Interface edits in a minibinder for a Balneolaceae Hpt domain-containing protein

The binder covers a largely helical surface of an Hpt domain-containing protein from Balneolaceae, where nonpolar and aromatic side chains lie among several acidic ones. All structures and binding outcomes here are computed predictions, not measurements.

Target sequence: MLKLDLSYLEDITGGDAEVIQEMLILFIEDIPQQISEIKEAIQGNNLEEMASHAHKLKPTLQYVGLSEAYEIVKNLEQIGKSGEGKENVKELFQKLERNSEEFMPVLKSHASSLD

Starting binder, 66 residues: SEARRRSRFAVDAEYLLRSNPDLQPLAEPFARIREKLFGGDADEPLSPEERETFRAVIAAYRAAQQ

Structure prediction before any mutation:
Amino acid sequence: MLKLDLSYLEDITGGDAEVIQEMLILFIEDIPQQISEIKEAIQGNNLEEMASHAHKLKPTLQYVGLSEAYEIVKNLEQIGKSGEGKENVKELFQKLERNSEEFMPVLKSHASSLD
Amino acid sequence: SEARRRSRFAVDAEYLLRSNPDLQPLAEPFARIREKLFGGDADEPLSPEERETFRAVIAAYRAAQQ
Repeated sequence: MLKLDLSYLEDITGGDAEVIQEMLILFIEDIPQQISEIKEAIQGNNLEEMASHAHKLKPTLQYVGLSEAYEIVKNLEQIGKSGEGKENVKELFQKLERNSEEFMPVLKSHASSLD
Repeated sequence: SEARRRSRFAVDAEYLLRSNPDLQPLAEPFARIREKLFGGDADEPLSPEERETFRAVIAAYRAAQQ
């Protein structure tokens, strides 16, 4: 079962539910947008763009404790920066997509529960 | 992302800090924290000092709404 870790957000906000909810809503909007940009970069064989969008997505995933997605995105960034491991990009991205199909409903449910 | 930079809390809090002399010392530290959390420019978690600053900003923001 996929599990969020919001302890970081709770610590930095002092548990302010309204600020936490606003941050989650922004992350919920940003994550699929960045995943889409990574996909487009891969389809265009633009590893530099792939690394750039992966870099931007990393902290968001870290803030909500999505460690599996974080590691996938970190690997995509590293491949894009180094050029080594390009043969793994499609499989890593498919894994990210499957992972996001699981975690996005969990994020949305949690954001709704803070009302 | 652009949506993250337009966070209502982040924009309103920064304005409050810049427009209140007693809170002005928090403005620049908060701007750096804002870039980390809402601008996507962080390589690492907020430091203990940054966390204290962020909590102080939230407290000030809530006090101003009363």

Each variant is made from, and compared with, the best design so far, called the parent. Edited residues belong to the binder, and the residues they contact belong to the target.

K36R alters a lysine in the binder's second helix whose backbone hydrogen-bonds to the target's Tyr63. Against the parent, K36R likely loses on binding. The variant cannot be placed reliably on the target, and since arginine keeps both the charge and the backbone, the known contact does not explain the loss.

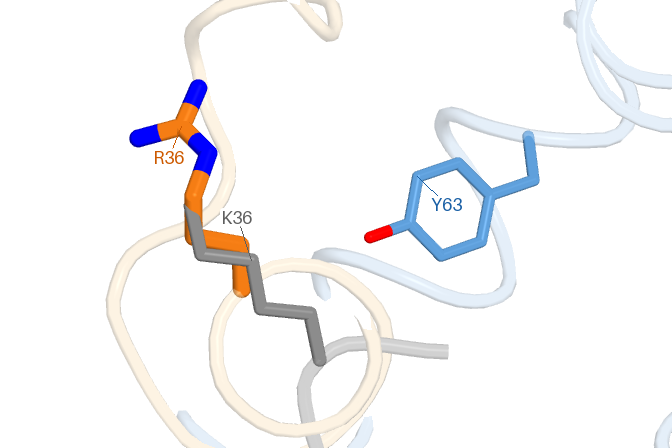
K36R beside the target's Tyr63, with the old side chain in gray, the new one in orange and target residues in blue. Throughout, dashed lines are the polar contacts of just the one model drawn; only those that persist from model to model count as bonds in the text.

R8S/L37D/G40F/R55Y replaces Arg8, whose backbone bonds to the target's Glu22; Leu37, which rests against Ile12, Met23 and Tyr63; Gly40, which grazes Pro59; and Arg55, which pairs with Asp11 and lies against Gly14. The variant shows greatly reduced predicted binding, and its position is uncertain. A carboxylate in a nonpolar patch and a lost salt bridge are both plausible costs, though neither is isolated.

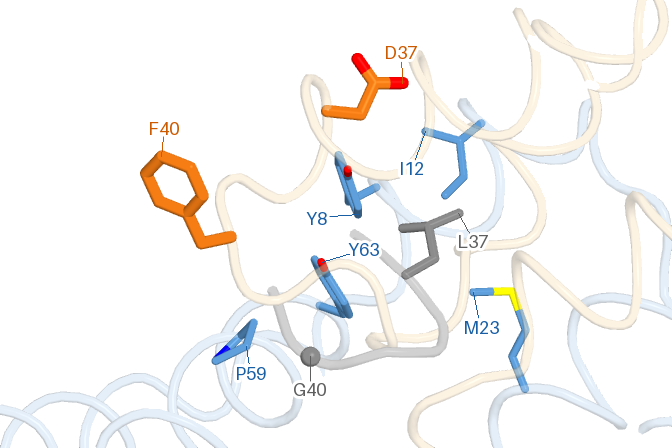
L37D and G40F overlaid on the parent's pose, with the target's Tyr8, Ile12, Met23, Pro59 and Tyr63.

A42I/E44D changes a binder loop in which Ala42 brushes the target's Pro59 and Tyr63 and Glu44 has no lasting partner. Carrying both edits, the modelled complex appears less stable than the parent. No dependable binding mode emerges, leaving the cause open.

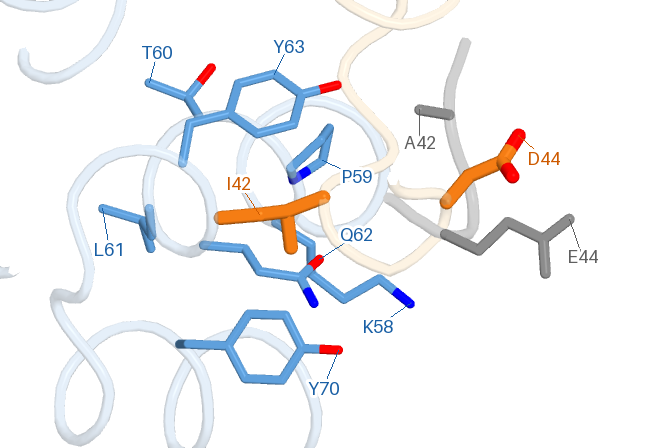
A42I and E44D overlaid on the parent's pose, near target residues including Pro59, Gln62 and Tyr63.

S7Q/P45K replaces Ser7, which hydrogen-bonds to the target's Glu22, and Pro45, which sits against Tyr8. The variant's predicted affinity comes out behind the parent's. Lys45 still meets Tyr8, now joined by the binder's Arg51, but Gln7 only skims Leu26, and the backbone bond from the binder's Arg8 to Glu22 disappears. Losing two bonds to this glutamate may account for the decline.

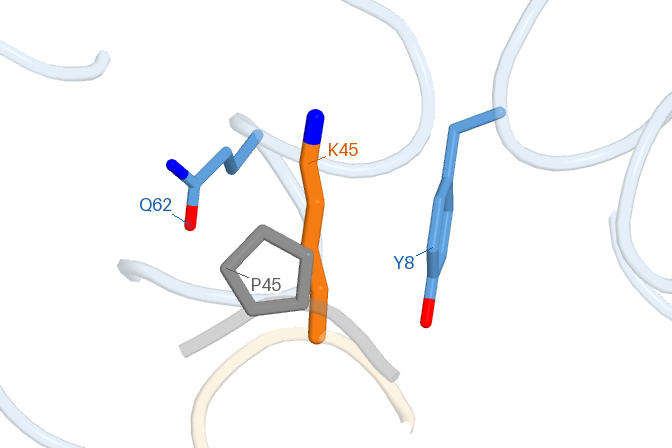
P45K with the target's Tyr8 and Gln62.

S1K changes the binder's first residue, which lightly touches the target's Asp30. It likely loses to the parent on binding. A lysine near an aspartate might seem favorable, but the model finds no settled arrangement and the contacts offer no explanation.

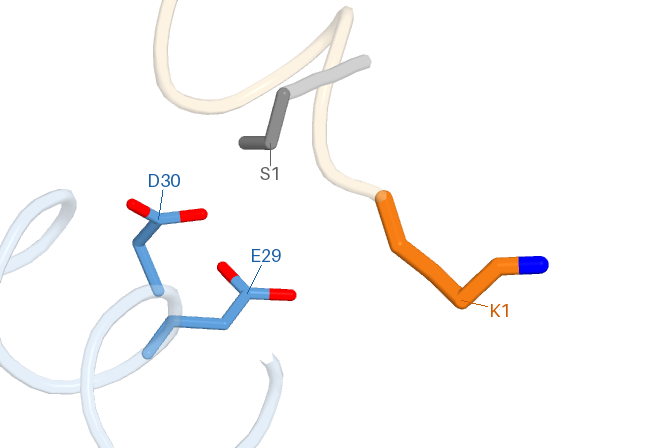
S1K overlaid on the parent's pose, with the target's Glu29 and Asp30.

P45L/R51K replaces the proline against the target's Tyr8 and an arginine in the binder's third helix that pairs with Asp11 and touches Ile12. The variant shows improved predicted binding and becomes the parent. Leu45 reaches Gln62 and Tyr63 as well as Tyr8, while Lys51 keeps the salt bridge and lies along Asp11 and Ile12. A branched nonpolar side chain spanning two tyrosines is a plausible source of the gain, although the edits are not tested apart.

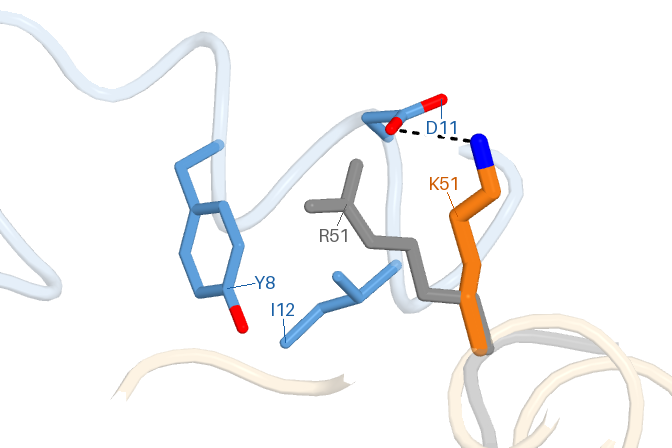
R51K with the target's Tyr8, Asp11 and Ile12.

F9L/L37Y alters Phe9, which contacts the target's Val19 and bonds to Glu22 through its backbone, and Leu37, set against Ile12, Met23 and Tyr63. With these edits, the modelled complex appears much less stable than the parent. Leu9 retains Val19 but loses the hydrogen bond, Tyr37 trades Ile12 for Phe27, and the binder's Phe54 leaves Thr13. The smaller side chain at 9, the bulkier one at 37, or both may disturb the fit.

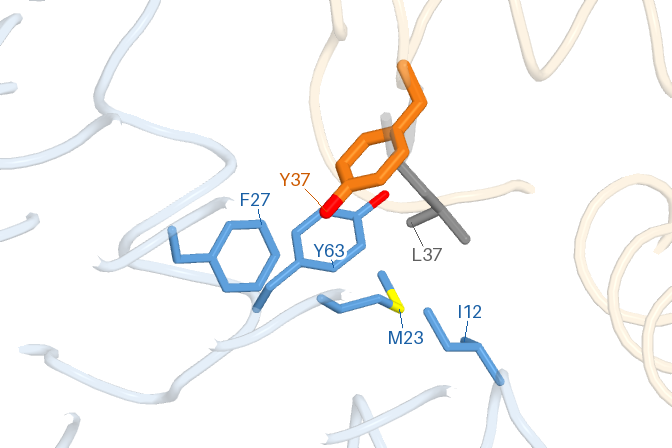
L37Y with the target's Ile12, Met23, Phe27 and Tyr63.

F9H/K36A/L45Q/R62F replaces Phe9, on the target's Val19 and Glu22; Lys36, backbone-bonded to Tyr63; Leu45, against Tyr8, Gln62 and Tyr63; and Arg62, which forms salt bridges with Asp16 and Glu18. Predicted affinity comes out far behind the parent's, with no trustworthy placement. Two nonpolar contact residues turn polar and a charge facing two acids is removed, any of which could contribute.

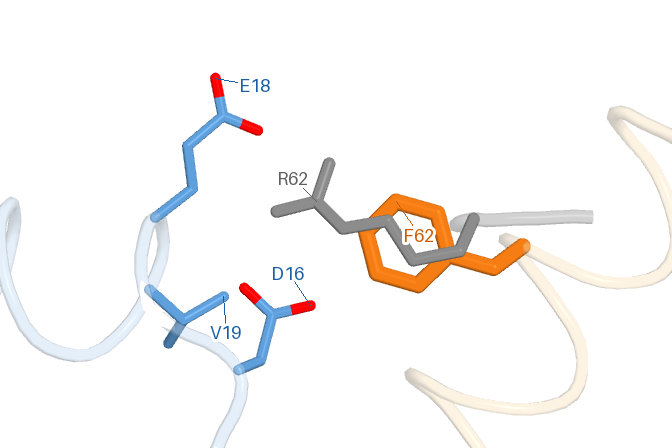
R62F overlaid on the parent's pose, with the target's Asp16, Glu18 and Val19.

E44D, now alone, shortens a loop glutamate that in this parent just reaches the target's Tyr63. It likely ties on binding and is not kept. Asp44 is equally peripheral, suggesting that side-chain length matters little here. The binder's Arg8 loses its bond to Glu22 and its Leu37 slips off Ile12 without evident cost, so neither contact seems essential.

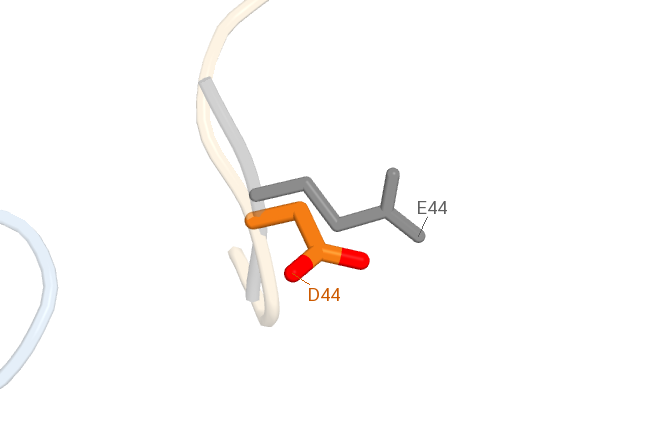
E44D, with no target residue near enough to be drawn.

R55A/R62Q removes two arginines from the binder's third helix. Arg55 holds the target's Asp11 by a salt bridge and a hydrogen bond to that residue's backbone, and Arg62 pairs with Asp16 and Glu18. The variant shows sharply reduced predicted binding. Ala55 makes no persistent contact, Gln62 manages only a hydrogen bond to Asp16, and the binder's Leu37 leaves Ile12. This acidic stretch probably needs positively charged partners, since a neutral amide can hydrogen-bond but cannot balance charge.

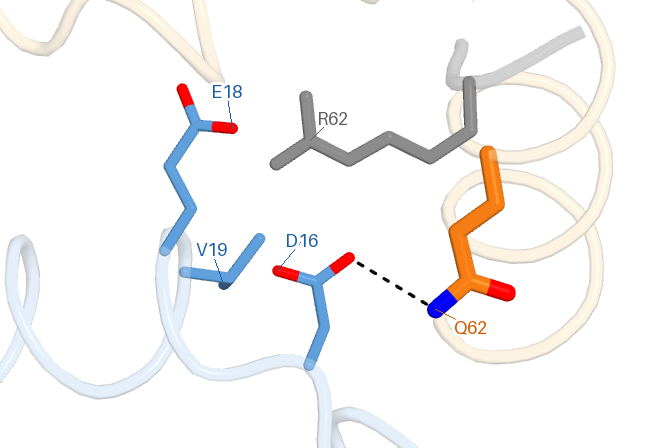
R62Q with the target's Asp16, Glu18 and Val19.

D43V/L46Y/R55M/R62L changes the same arginines, along with Asp43, at the fringe of the target's His55 and Gln62, and Leu46, which touches Ile12 and bonds to Tyr8 through its backbone. The modelled complex appears far less stable than the parent, and its geometry is unresolved. Methionine and leucine offer bulk without charge, so the result fits a need for the salt bridges, though the loop edits may also contribute.

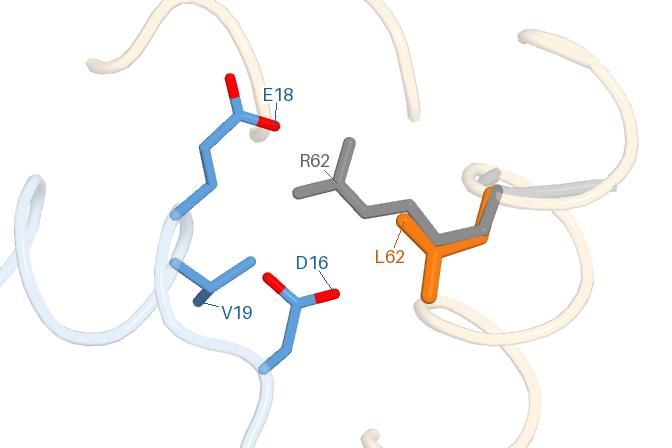
R62L overlaid on the parent's pose, with the target's Asp16, Glu18 and Val19.

A42I, on its own, enlarges the alanine that brushes the target's Pro59 and Tyr63. Its predicted affinity comes out ahead, and it becomes the parent. Ile42 nestles against Phe27 and Tyr63, and the binder's Phe54 gains Val19 while its Leu37 gives up Ile12. The larger side chain probably covers aromatic surface that alanine cannot reach. The same edit fared worse alongside E44D before P45L/R51K was in place, so its benefit may depend on its surroundings.

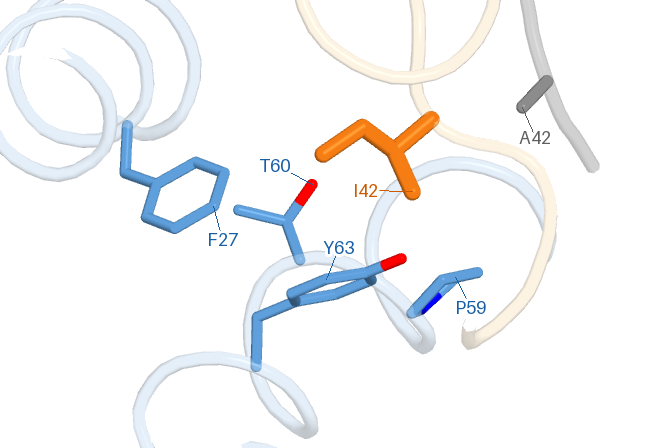
A42I with the target's Phe27, Pro59, Thr60 and Tyr63, the earlier binder overlaid on the variant's pose.

E2Y/R4H/D12G/E44D changes three residues that lack steady target contacts in this parent, plus Glu44, whose backbone now bonds to the target's Tyr63. The variant likely wins on binding, and all four edits are carried forward. Tyr2, His4 and Gly12 also stay off the target, and Asp44 keeps the backbone bond. The unedited binder residue Arg5, however, now lies against Leu26 and pairs with Asp30. The gain may therefore be indirect, through a repositioned N-terminal segment, and no single edit can be credited.

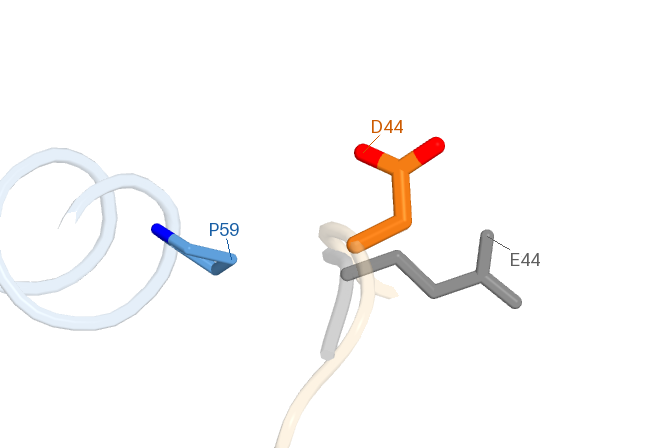
E44D with the target's Pro59.

S1F/R55M/I58Q/R62A replaces Ser1, which has no stable partner; Arg55, on the target's Asp11 and Ile12; Ile58, against Thr13, Asp16 and Val19; and Arg62, paired with Asp16 and Glu18. The variant shows much weaker predicted binding and cannot be positioned with confidence. Stripping the third helix of two charges and a nonpolar contact is the likeliest reason.

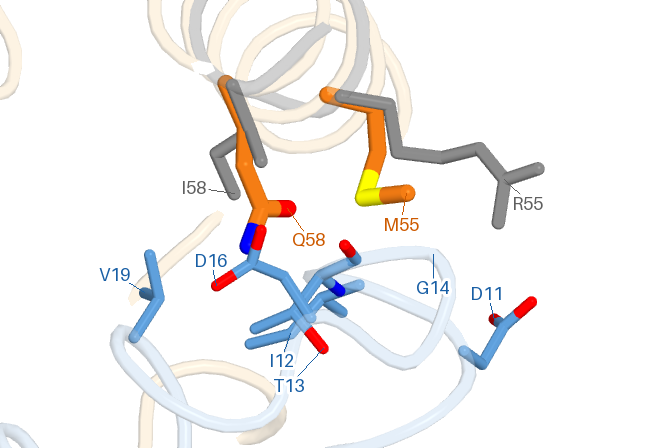
I58Q and R55M overlaid on the parent's pose, with the target's Asp11, Ile12, Thr13, Gly14, Asp16 and Val19.

D41E lengthens a loop aspartate that makes no consistent target contact. The modelled complex appears about as stable as the parent, which is retained. Glu41 does reach the target's Lys56 and forms a salt bridge, but such a pair at the rim may gain little over contact with water.

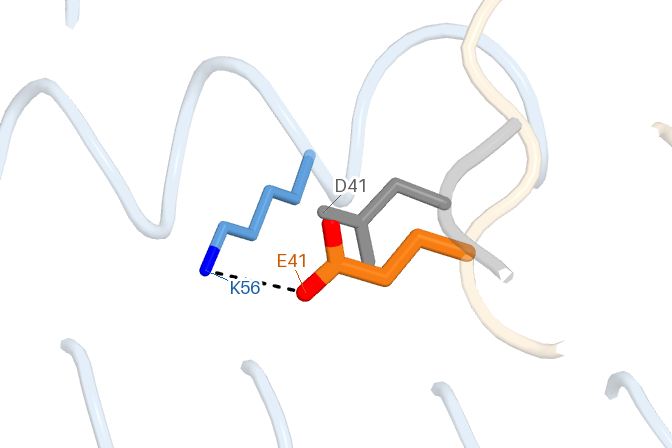
D41E with the target's Lys56.

S1L/F54Y changes the unengaged Ser1 and Phe54, which lies against the target's Ile12, Val19 and Met23. Predicted affinity comes out far behind the parent's. Leu1 only grazes Glu29, and Tyr54 keeps Val19 alone. Elsewhere, the binder's Leu37 regains Ile12 and its Phe38 meets Phe27, but its Ile42 loses both aromatic partners and its Arg5 loses the Asp30 salt bridge. A hydroxyl in this nonpolar patch may displace the binder, although an effect of S1L cannot be excluded.

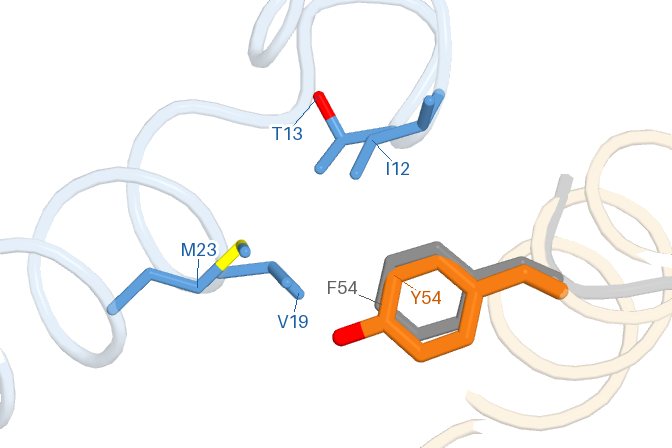
F54Y with the target's Ile12, Thr13, Val19 and Met23.

The best design overall carries E2Y/R4H/D12G/A42I/E44D/P45L/R51K. It is predicted to bind far better than the starting binder, and its interface is modelled with confidence.

Final binder: SYAHRRSRFAVGAEYLLRSNPDLQPLAEPFARIREKLFGGDIDDLLSPEEKETFRAVIAAYRAAQQ

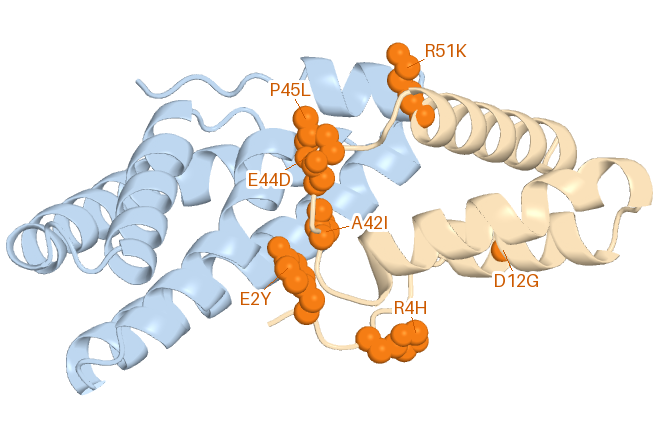
The whole final complex, with the target in pale blue, the binder in pale orange and side chains that differ from the start as orange spheres.

The predictions favor a nonpolar center flanked by positive charges. The binder's Phe9, Leu37, Phe38, Leu46, Phe54 and Ile58 together cover the target's Ile12, Val19, Met23 and Leu26, while branched nonpolar residues at binder positions 42 and 45 suit the target's Tyr8, Phe27 and Tyr63. Around them, the binder's Lys51 and Arg55 face Asp11, its Arg62 faces Asp16 and Glu18, and its Arg5 faces Glu29 and Asp30. A small hydroxyl side chain at binder position 7 and the backbone just after it hydrogen-bond to the target's Glu22.

The predictions disfavor neutral replacements at binder positions 55 and 62, aspartate or tyrosine at 37, tyrosine at 54, and leucine or histidine at 9, though each was tried only alongside other edits. Lysine at 1 and arginine at 36 are each disfavored alone, and an added salt bridge from position 41 brings no clear predicted gain.